# Nanobody design against a DUF4219 domain-containing protein

The target is a DUF4219 domain-containing protein from Mesangiospermae.

Target sequence: MTSKASLNALAPSVFDGINYQVWDVCMEAYLDASDLWEVVSEEYEVPPLSNNPTMAQIKLHNEMRQRKSKAKASLFAVVSSTIFTRIITLKTANEIWNFLKKEYEGNE

Starting nanobody, numbered sequentially along the chain: QVQLVESGGALVQPGGSLRLSCAASGFTYRSGAMRWYRQAPGKEREWVAGIYRYKNAASYEDSVEGRFTISRDDARNTVYLQMNSLKPEDTAVYYCTKHKPGSPGGPGGRYWGQGTQVTVSS

The predicted pose of the binder on its target:
Amino acid sequence: MTSKASLNALAPSVFDGINYQVWDVCMEAYLDASDLWEVVSEEYEVPPLSNNPTMAQIKLHNEMRQRKSKAKASLFAVVSSTIFTRIITLKTANEIWNFLKKEYEGNE
Amino acid sequence: QVQLVESGGALVQPGGSLRLSCAASGFTYRSGAMRWYRQAPGKEREWVAGIYRYKNAASYEDSVEGRFTISRDDARNTVYLQMNSLKPEDTAVYYCTKHKPGSPGGPGGRYWGQGTQVTVSS
């Protein structure tokens, strides 16, 4: 099993710059179903560990950090190679999402 | 219409406790991450606590950790902030916030409540 396989249940078609409004709605639903929308929709900050964390707190912290990587990878997987070259240097899924909205929302 | 309504603010003595509620209405979606902010007189709004949809993970600003507990009841679409061992520094208007579902527009896409006043006075 790969993270790509677990995210494909409702994945939208690859976004190529056309029909942003449709892609946006489908991609939000996909990210929400994968429990990743909260990482994409805002500037997601994994809270720092407390001063004397338990092993459970450390595990949860690491899982929350992994979700940032998963959200970014999910967005990379659903854009055309042309769009990929425009977003490859962005650091977070939220930055990618905001960029795509800014660049393509009015393209209807 | 989407509304967030905070309640439970009161005047309390140092060392006291309060429970704030944030009731959400007008949504067709499950609650995502919810946050509490506060604004003391003459200061900017500051983050206090958040609860994430993922495993109900909770996080707190350093000065309130160990004293405040955030929780939520998805059936009532309500978030709570239990505040114990209150200090005069906790005096502020407390606000809850939620991201707008379906808004791809970044950080400006939040709903805010009107706030509830908490006053801790000796």
């Amino acid at each position: 099993m790969t993270s790509k396989a677990s995210l494909n249940a409702l994945a939208p078609s690859v976004f190529d710059g056309i029909n942003y409004q449709v892609w946006d709605v489908c991609m939000e639903a996909y990210l929400d179903a994968s429990d990743l929308w909260e990482v994409v929709s805002e500037e997601y900050e994994v809270p720092p560990l407390s001063n004397n964390p338990t092993m459970a707190q450390i595990k949860l912290h690491n899982e929350m950090r992994q979700r940032k990587s998963k959200a970014k990878a999910s967005l990379f997987a659903v854009v055309s190679s042309t769009i990929f070259t425009r977003i490859i240097t962005l650091k977070t899924a939220n930055e990618i999402w905001n960029f795509l909205k800014k660049e393509y929302e009015g393209n209807e | 219409q989407v509304q967030l309504v905070e309640s439970g603010g009161a005047l309390v003595q140092p060392g006291g406790s309060l429970r704030l509620s944030c009731a959400a209405s007008g949504f067709t979606y499950r609650s995502g991450a919810m946050r509490w902010y506060r604004q003391a007189p003459g200061k900017e709004r500051e983050w206090v606590a958040g609860i994430y949809r993922y495993k109900n993970a909770a996080s707190y600003e350093d000065s309130v950790e160990g004293r405040f507990t955030i929780s939520r009841d998805d059936a009532r679409n309500t978030v709570y902030l239990q505040m114990n061992s209150l200090k005069p520094e906790d005096t502020a208007v407390y606000y809850c916030t939620k991201h707008k579902p379906g808004s791809p527009g970044g950080p400006g896409g939040r709903y805010w409540g009107q706030g509830t006043q908490v006053t801790v006075s000796s």

All structures and binding effects described here are computed predictions, not measurements.

## R35P, Y52N and Y54I

In the binder, CDR1 Arg35 forms a salt bridge with target Glu42. In CDR2, Tyr52 lies against target Glu38, Tyr44, Pro47 and Met64, and Tyr54 against the helical Leu60, Glu63, Met64 and Arg67. Modeling suggests that these swaps cost the binder affinity. No reliable pose emerges, plausibly because both rings and a charge are gone. The starting sequence remains the working design.

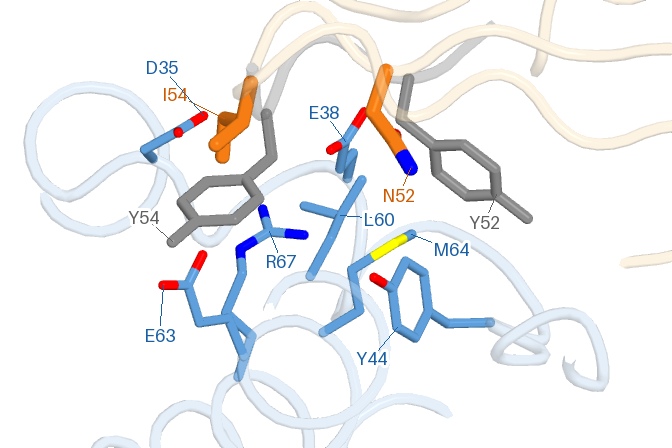
Y52N and Y54I overlaid on the earlier pose near target Glu38, Tyr44 and Met64, with old side chains gray, new ones orange and target residues blue. Each close-up shows one of several predicted models, with close polar atoms joined by dashes; the text follows the consensus of the predictions, so the two can differ.

## R53Y and G106I

Binder Arg53, in CDR2, pairs with target Asp32 and Asp35, while CDR3 Gly106 has no lasting contact. With these swaps present, the binder's hold is predicted to loosen. The variant cannot be placed with confidence and is dropped. Tyrosine may be a poor substitute for a positive charge beside these aspartates.

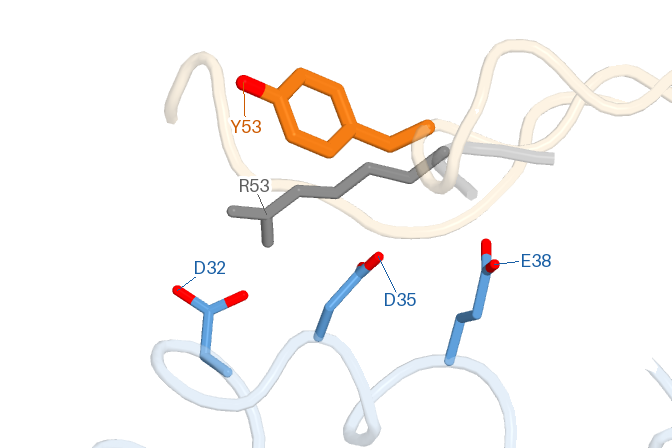
R53Y overlaid on the earlier pose beside target Asp32, Asp35 and Glu38.

## R35G, Y54H and P101G

Binder Arg35 pairs with target Glu42, Tyr54 hydrogen-bonds to target Glu63, and CDR3 Pro101 grazes target Trp37. Introduced together, the swaps are a predicted setback and are not kept. The pose is uncertain, but the glycines may make both loops more flexible, besides removing a charge.

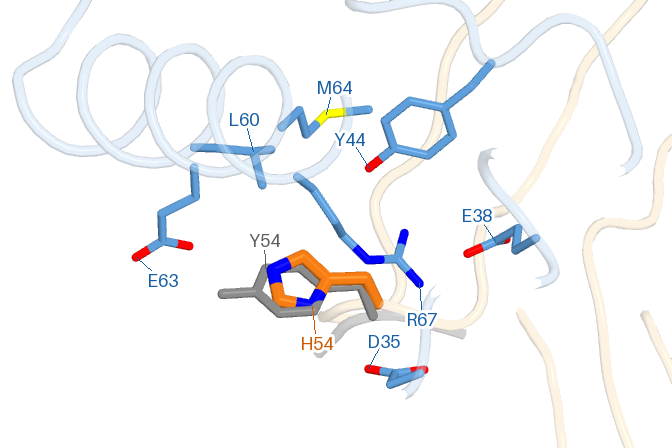
Y54H near target Leu60, Glu63, Met64 and Arg67.

## R35K and Y54H

Here milder swaps are examined at binder Arg35 and Tyr54, the partners of target Glu42 and Glu63. Predicted binding is diminished, and the working design stays. No dependable pose results. Lysine keeps the charge, so its shorter reach or histidine's smaller ring may be responsible.

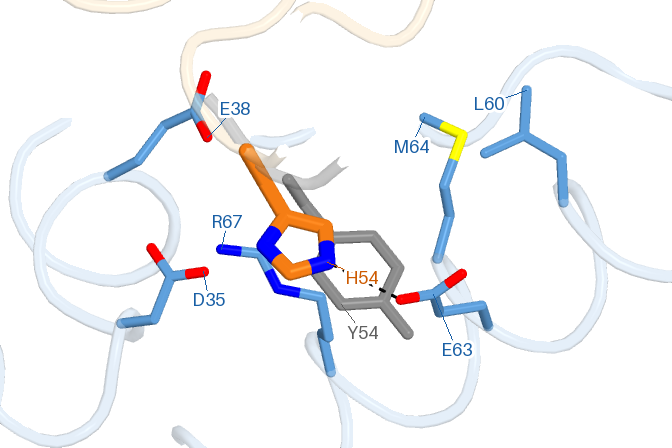
Y54H among target Glu38, Leu60, Glu63 and Met64.

## R53K, H99Y and S103G

Binder Arg53 bridges to target Asp32 and Asp35. In CDR3, His99 rests on target Glu42 and Ser103 has no regular partner. The takeaway is that predicted binding holds about steady, so the swaps are not adopted. Lys53 loses the salt bridges, while Tyr99 adds contact with target Ser41 and a hydrogen bond to Asn98. Loss and gain may cancel.

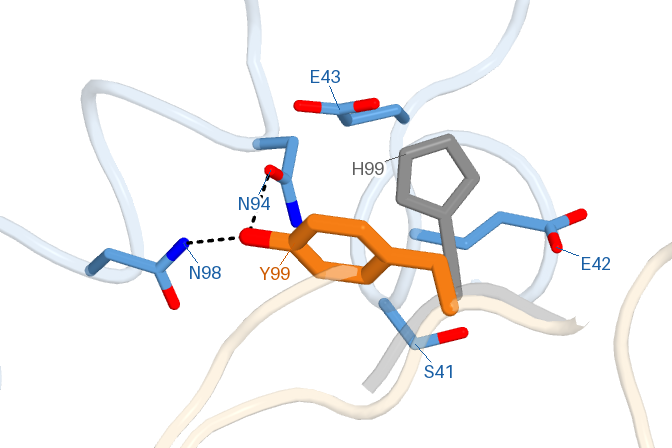
H99Y near target Ser41, Glu42 and Asn98, with the old binder overlaid on the new pose.

## Y54E and R110N

Binder Tyr54 covers the target helix around Glu63, while CDR3 Arg110 makes no persistent contact. The variant's predicted affinity trails that of the working design, which stands. Its placement is unresolved, but glutamate would probably be repelled by target Glu38 and Glu63.

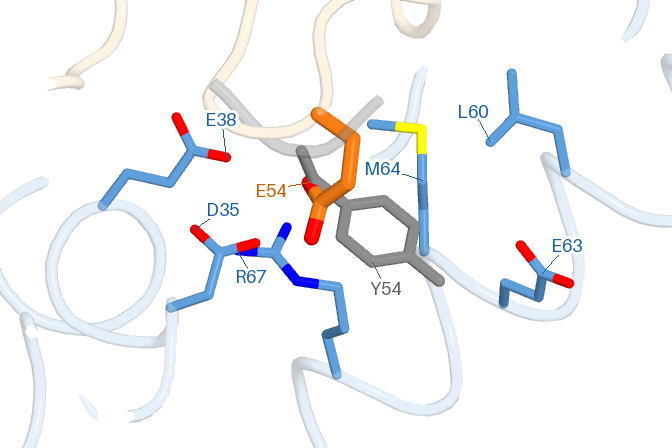
Y54E overlaid on the earlier pose near target Glu38, Glu63 and Arg67.

## A57G and P101E

Binder Ala57, in CDR2, nestles against target Leu60 and Met64, and Pro101 brushes target Trp37. Modeling suggests that the binder loses affinity, and neither swap is kept. There is no trustworthy pose. Losing a methyl group from a hydrophobic patch could hurt, as could adding negative charge near an acidic surface.

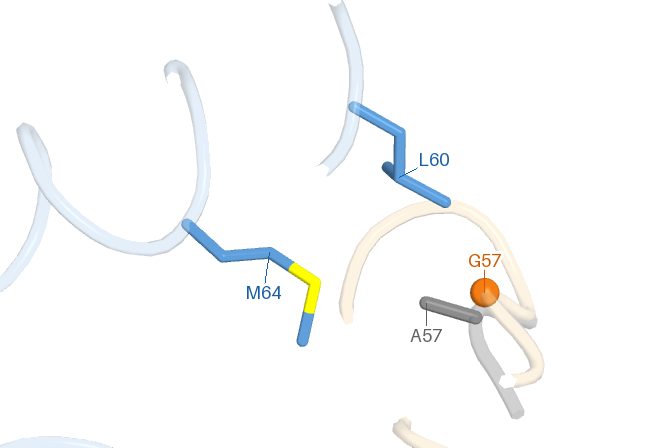
A57G beside target Leu60 and Met64.

## H99Y and G105P

In the binder's CDR3, His99 touches target Glu42 and Gly105 skims target Asn98. With both swaps present, the binder's hold is expected to stay about the same. Tyr99 meets target Ser41 and Glu42, and Pro105 meets target Glu43. The extra contact apparently adds little, and the working design is unchanged.

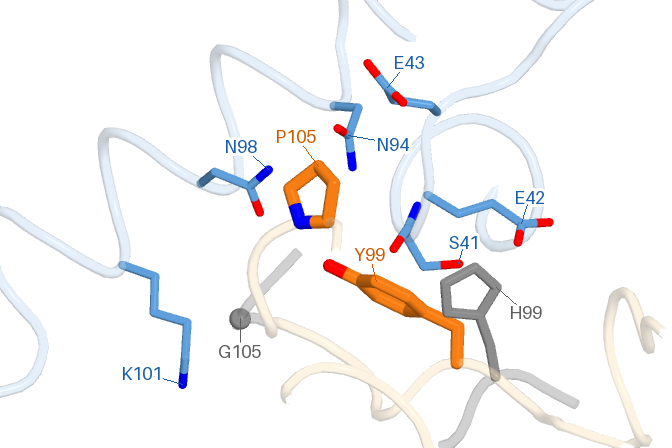
H99Y and G105P near target Ser41, Glu42, Glu43 and Asn98.

## Y54R, S59W and G105D

Binder Tyr54 lies along the target helix, CDR2 Ser59 touches target Pro47, and Gly105 just reaches target Asn98. Together the swaps are a computed setback and are discarded. Without a settled pose, the lost tyrosine ring cannot be separated from tryptophan's bulk or aspartate's charge as the cause.

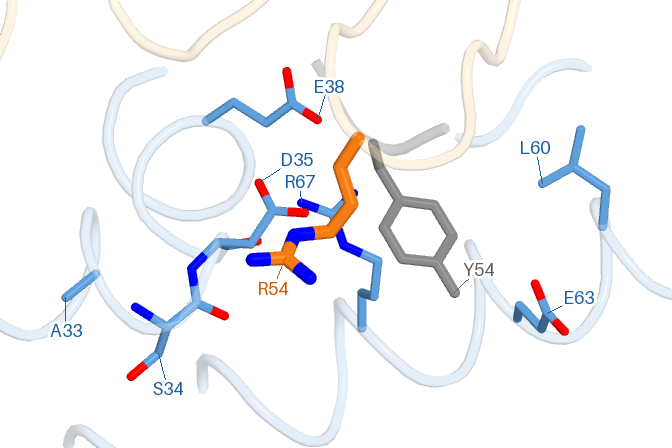
Y54R overlaid on the earlier pose near target Asp35, Glu38 and Glu63.

## Y54Q and P107R

This variant replaces binder Tyr54, which contacts target Leu60 and Met64, and CDR3 Pro107, which has no stable partner. Modeled binding is diminished, so both stay as they were. The pose is unclear. Glutamine can hydrogen-bond, but probably cannot replace a ring's broad packing surface.

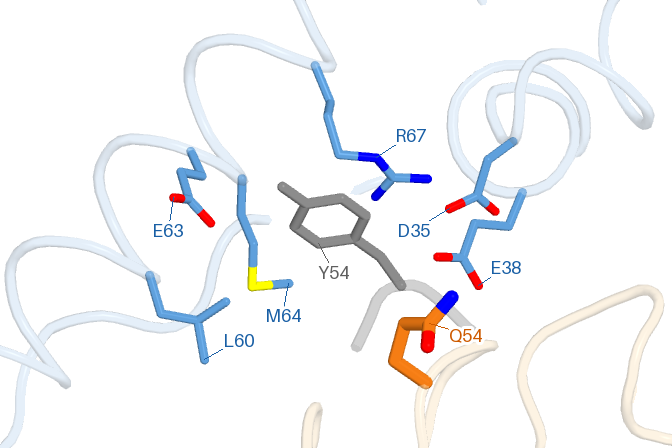
Y54Q overlaid on the earlier pose near target Leu60, Glu63 and Met64.

## K55G and G105P

Binder Lys55, in CDR2, leans on target Leu60 and pairs with Glu63, while binder Gly105 grazes target Asn98. Predicted binding deteriorates, and the variant is dropped. It has no convincing pose. G105P is tolerated alongside H99Y, which points tentatively to the missing lysine.

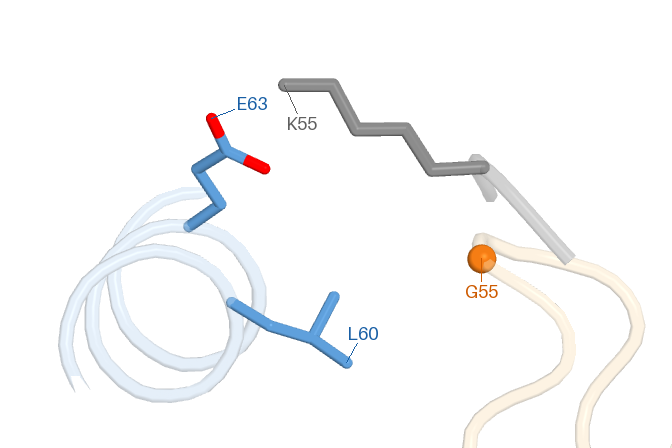
K55G beside target Leu60 and Glu63.

## Y52V and S103R

Binder Tyr52 sits among target Glu38, Tyr44, Pro47 and Met64 and hydrogen-bonds to the Glu45 backbone. Binder Ser103 has no consistent contact. Computed affinity falls below that of the working design, which is retained. Placement is uncertain, but valine lacks the hydroxyl and is probably too short to fill this site.

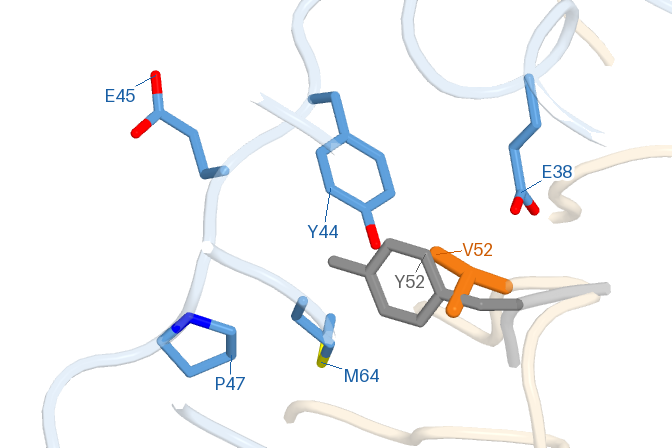
Y52V among target Glu38, Tyr44, Glu45, Pro47 and Met64.

## S59F and H99Y

Binder Ser59 touches target Pro47, and His99 touches target Glu42. Modeling suggests that the binder gains affinity, and this variant becomes the working design. Phe59 spans target Pro47 and Met64, while Tyr99 lies against target Glu42 and Glu43.

The pose shifts, bringing binder framework residues Trp47 and Glu65 to target Pro47 and Ser50, respectively, and binder Lys98 to target Glu42. Since earlier H99Y variants are about neutral, hydrophobic packing by Phe59 is the likelier source of the gain, though the swaps may cooperate.

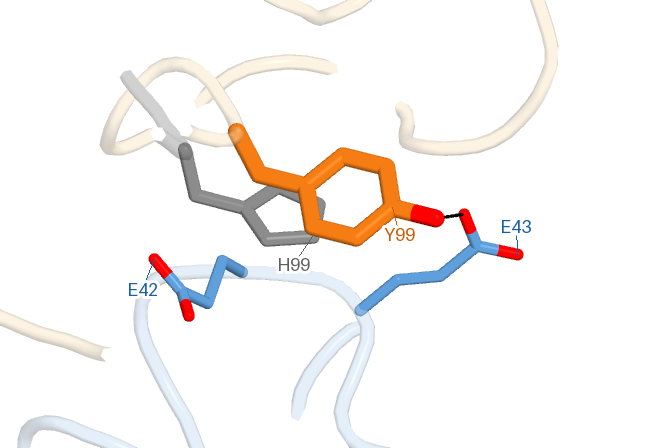
H99Y beside target Glu42 and Glu43, with the old binder overlaid on the new pose.

## F59S and S103G

Binder Phe59 covers target Pro47 and Met64, and the Ser103 backbone now hydrogen-bonds to target Asn98. With these swaps, the hold is predicted to loosen, so neither is kept. Ser59 no longer reaches target Met64, and Gly103 loses the hydrogen bond. The pose shifts and the contacts of binder Trp47, Glu65 and Lys98 disappear, consistent with Phe59 supporting that arrangement.

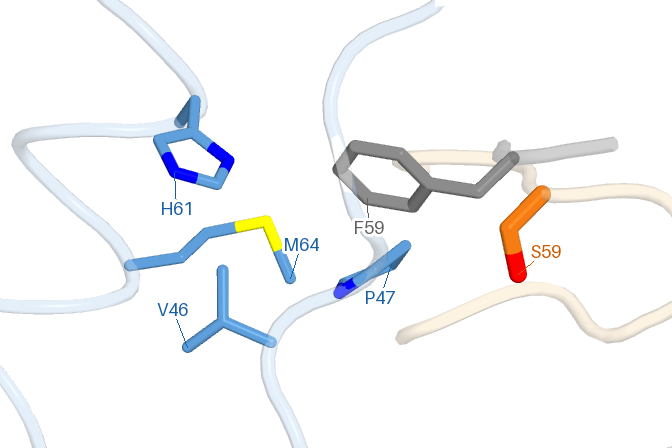
F59S near target Val46, Pro47, His61 and Met64.

## A33N and R53K

The backbone of binder Ala33, in CDR1, hydrogen-bonds to target Glu42, and Arg53 now rests against target Glu38. The pair is a predicted setback and is set aside. Asn33 touches target Glu42 and Lys53 bridges to target Asp32, but binder Glu65 and Lys98 lose their bonds. Polar asparagine may fit poorly here.

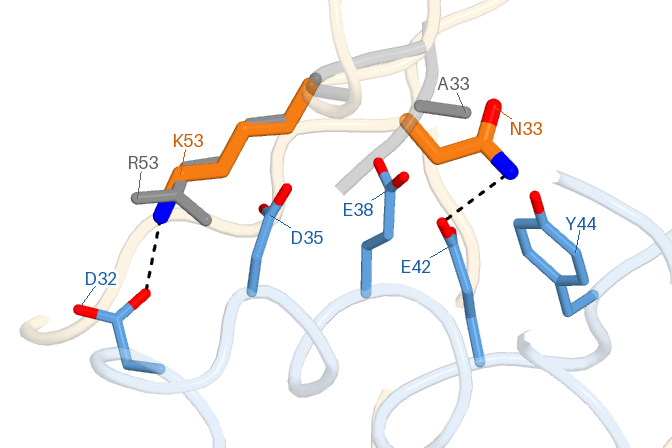
A33N and R53K near target Asp32, Glu38, Glu42 and Tyr44.

## F59S, Y99R and S103A

Here the swaps involve binder Phe59 (on target Pro47 and Met64), Tyr99 (on target Glu42 and Glu43) and Ser103 (at target Asn98). Predicted binding is greatly diminished, and the working design stands. No credible pose remains, perhaps because aromatic anchors vanish from CDR2 and CDR3 at once.

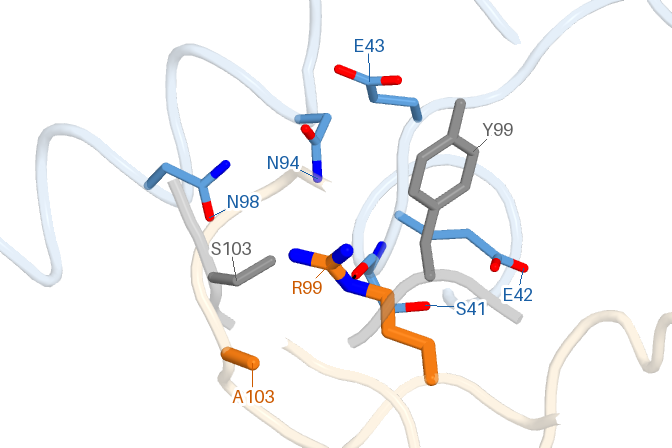
Y99R and S103A near target Glu42, Glu43 and Asn98.

## G32R, A33I and R53K

Binder Gly32, in CDR1, lightly touches target Glu38 and Glu42. The backbones of binder Ala33 and Arg53 bond to target Glu42 and Glu38, respectively. The takeaway is that predicted binding improves greatly, and all three swaps enter the working design.

Ile33 fits against target Glu38, Glu42 and Tyr44, Lys53 pairs with target Asp32, and Arg32 only brushes target Glu42. Binder Arg35 gains bonds to target Glu43 and Tyr99 to target Asn94, although binder Lys98 loses its salt bridge. R53K also occurs in neutral and weaker variants, so isoleucine's nonpolar bulk is a plausible explanation, but no variant isolates it.

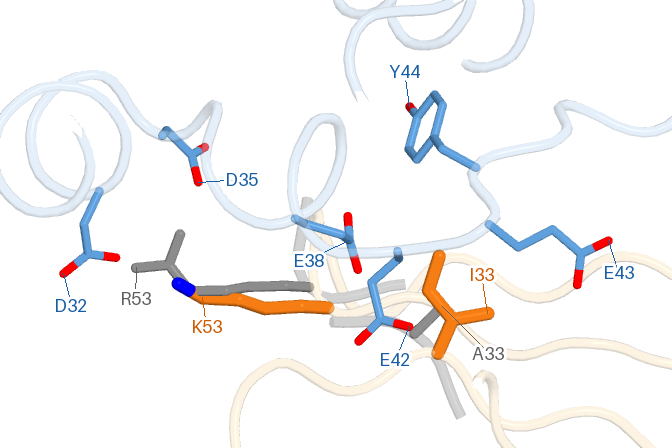
A33I and R53K near target Asp32, Glu38, Glu42 and Tyr44.

## I33K, R35H and R110G

Binder Ile33 contacts target Glu38, Glu42 and Tyr44, while binder Arg35 and Arg110 both pair with target Glu43. Predicted affinity falls far behind that of the working design, which is kept. Lys33 forms a salt bridge with target Glu42, but His35 and Gly110 make no lasting contact. The new bridge apparently cannot offset the lost packing and charge pairs.

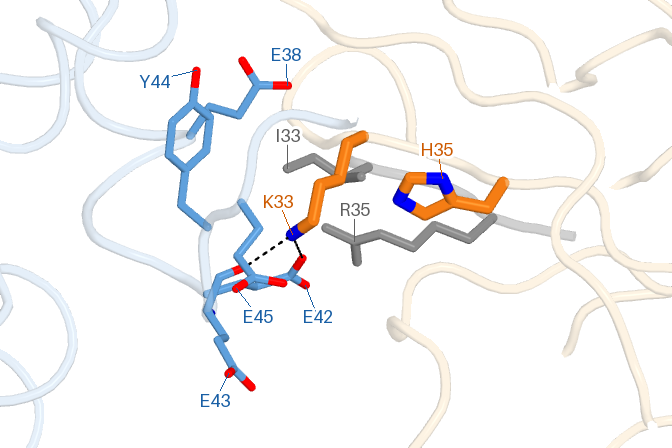
I33K and R35H near target Glu38, Glu42, Glu43 and Tyr44.

## F59W, Y99K and G106H

Binder Phe59 spans target Pro47 and Met64, Tyr99 hydrogen-bonds to target Asn94 and Asn98, and the Gly106 backbone bonds to target Glu43. Modeling suggests a large loss of affinity, and the swaps are rejected. Trp59 retains only target Pro47, Lys99 retains only target Glu42, and His106 disengages. Binder Arg35 also loses target Glu43. Shape may matter more here than added positive charge.

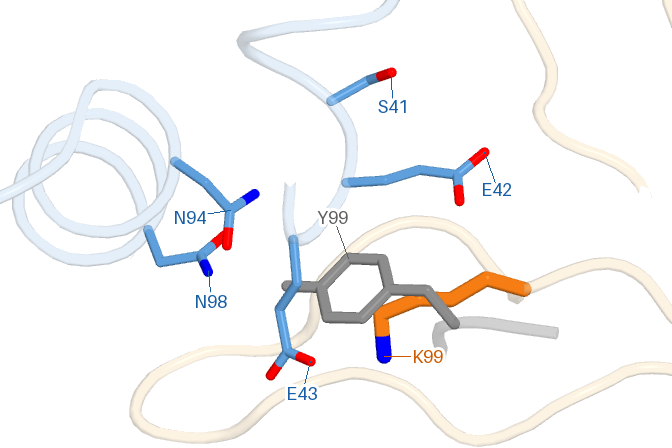
Y99K near target Glu42, Glu43, Asn94 and Asn98.

## G32R, A33I, R53K, S59F and H99Y together

The best design carries these swaps. It has a confidently modeled interface and is predicted to bind far better than the start.

Final sequence: QVQLVESGGALVQPGGSLRLSCAASGFTYRSRIMRWYRQAPGKEREWVAGIYKYKNAAFYEDSVEGRFTISRDDARNTVYLQMNSLKPEDTAVYYCTKYKPGSPGGPGGRYWGQGTQVTVSS

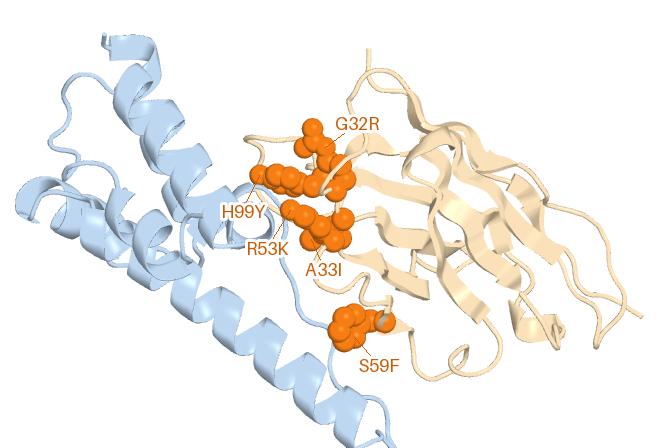
The whole final complex, with the target pale blue, the binder pale orange and side chains that differ from the start as orange spheres.

## What the predictions favor

The predictions favor an aromatic CDR2 core of Tyr52, Tyr54 and Phe59, with small Ala57 alongside, covering target Tyr44, Pro47, Leu60 and Met64. Nonpolar Ile33 extends the binder's packing, and Tyr99 combines a ring against target Glu42 and Glu43 with hydrogen bonds to Asn94 and Asn98.

Around this core, they favor positive binder side chains that reach specific acids: Lys53 for target Asp32, Lys55 for target Glu63, and Arg35 and Arg110 for target Glu43.

They disfavor variants that replace binder Tyr52, Tyr54 or Arg35, put glycine at 55 or 57, or exchange Phe59 for serine or tryptophan. Variants with positive charge at 33 or 99 also fare poorly, despite the acidic site. Every variant combines swaps, so these preferences for individual positions remain inferences.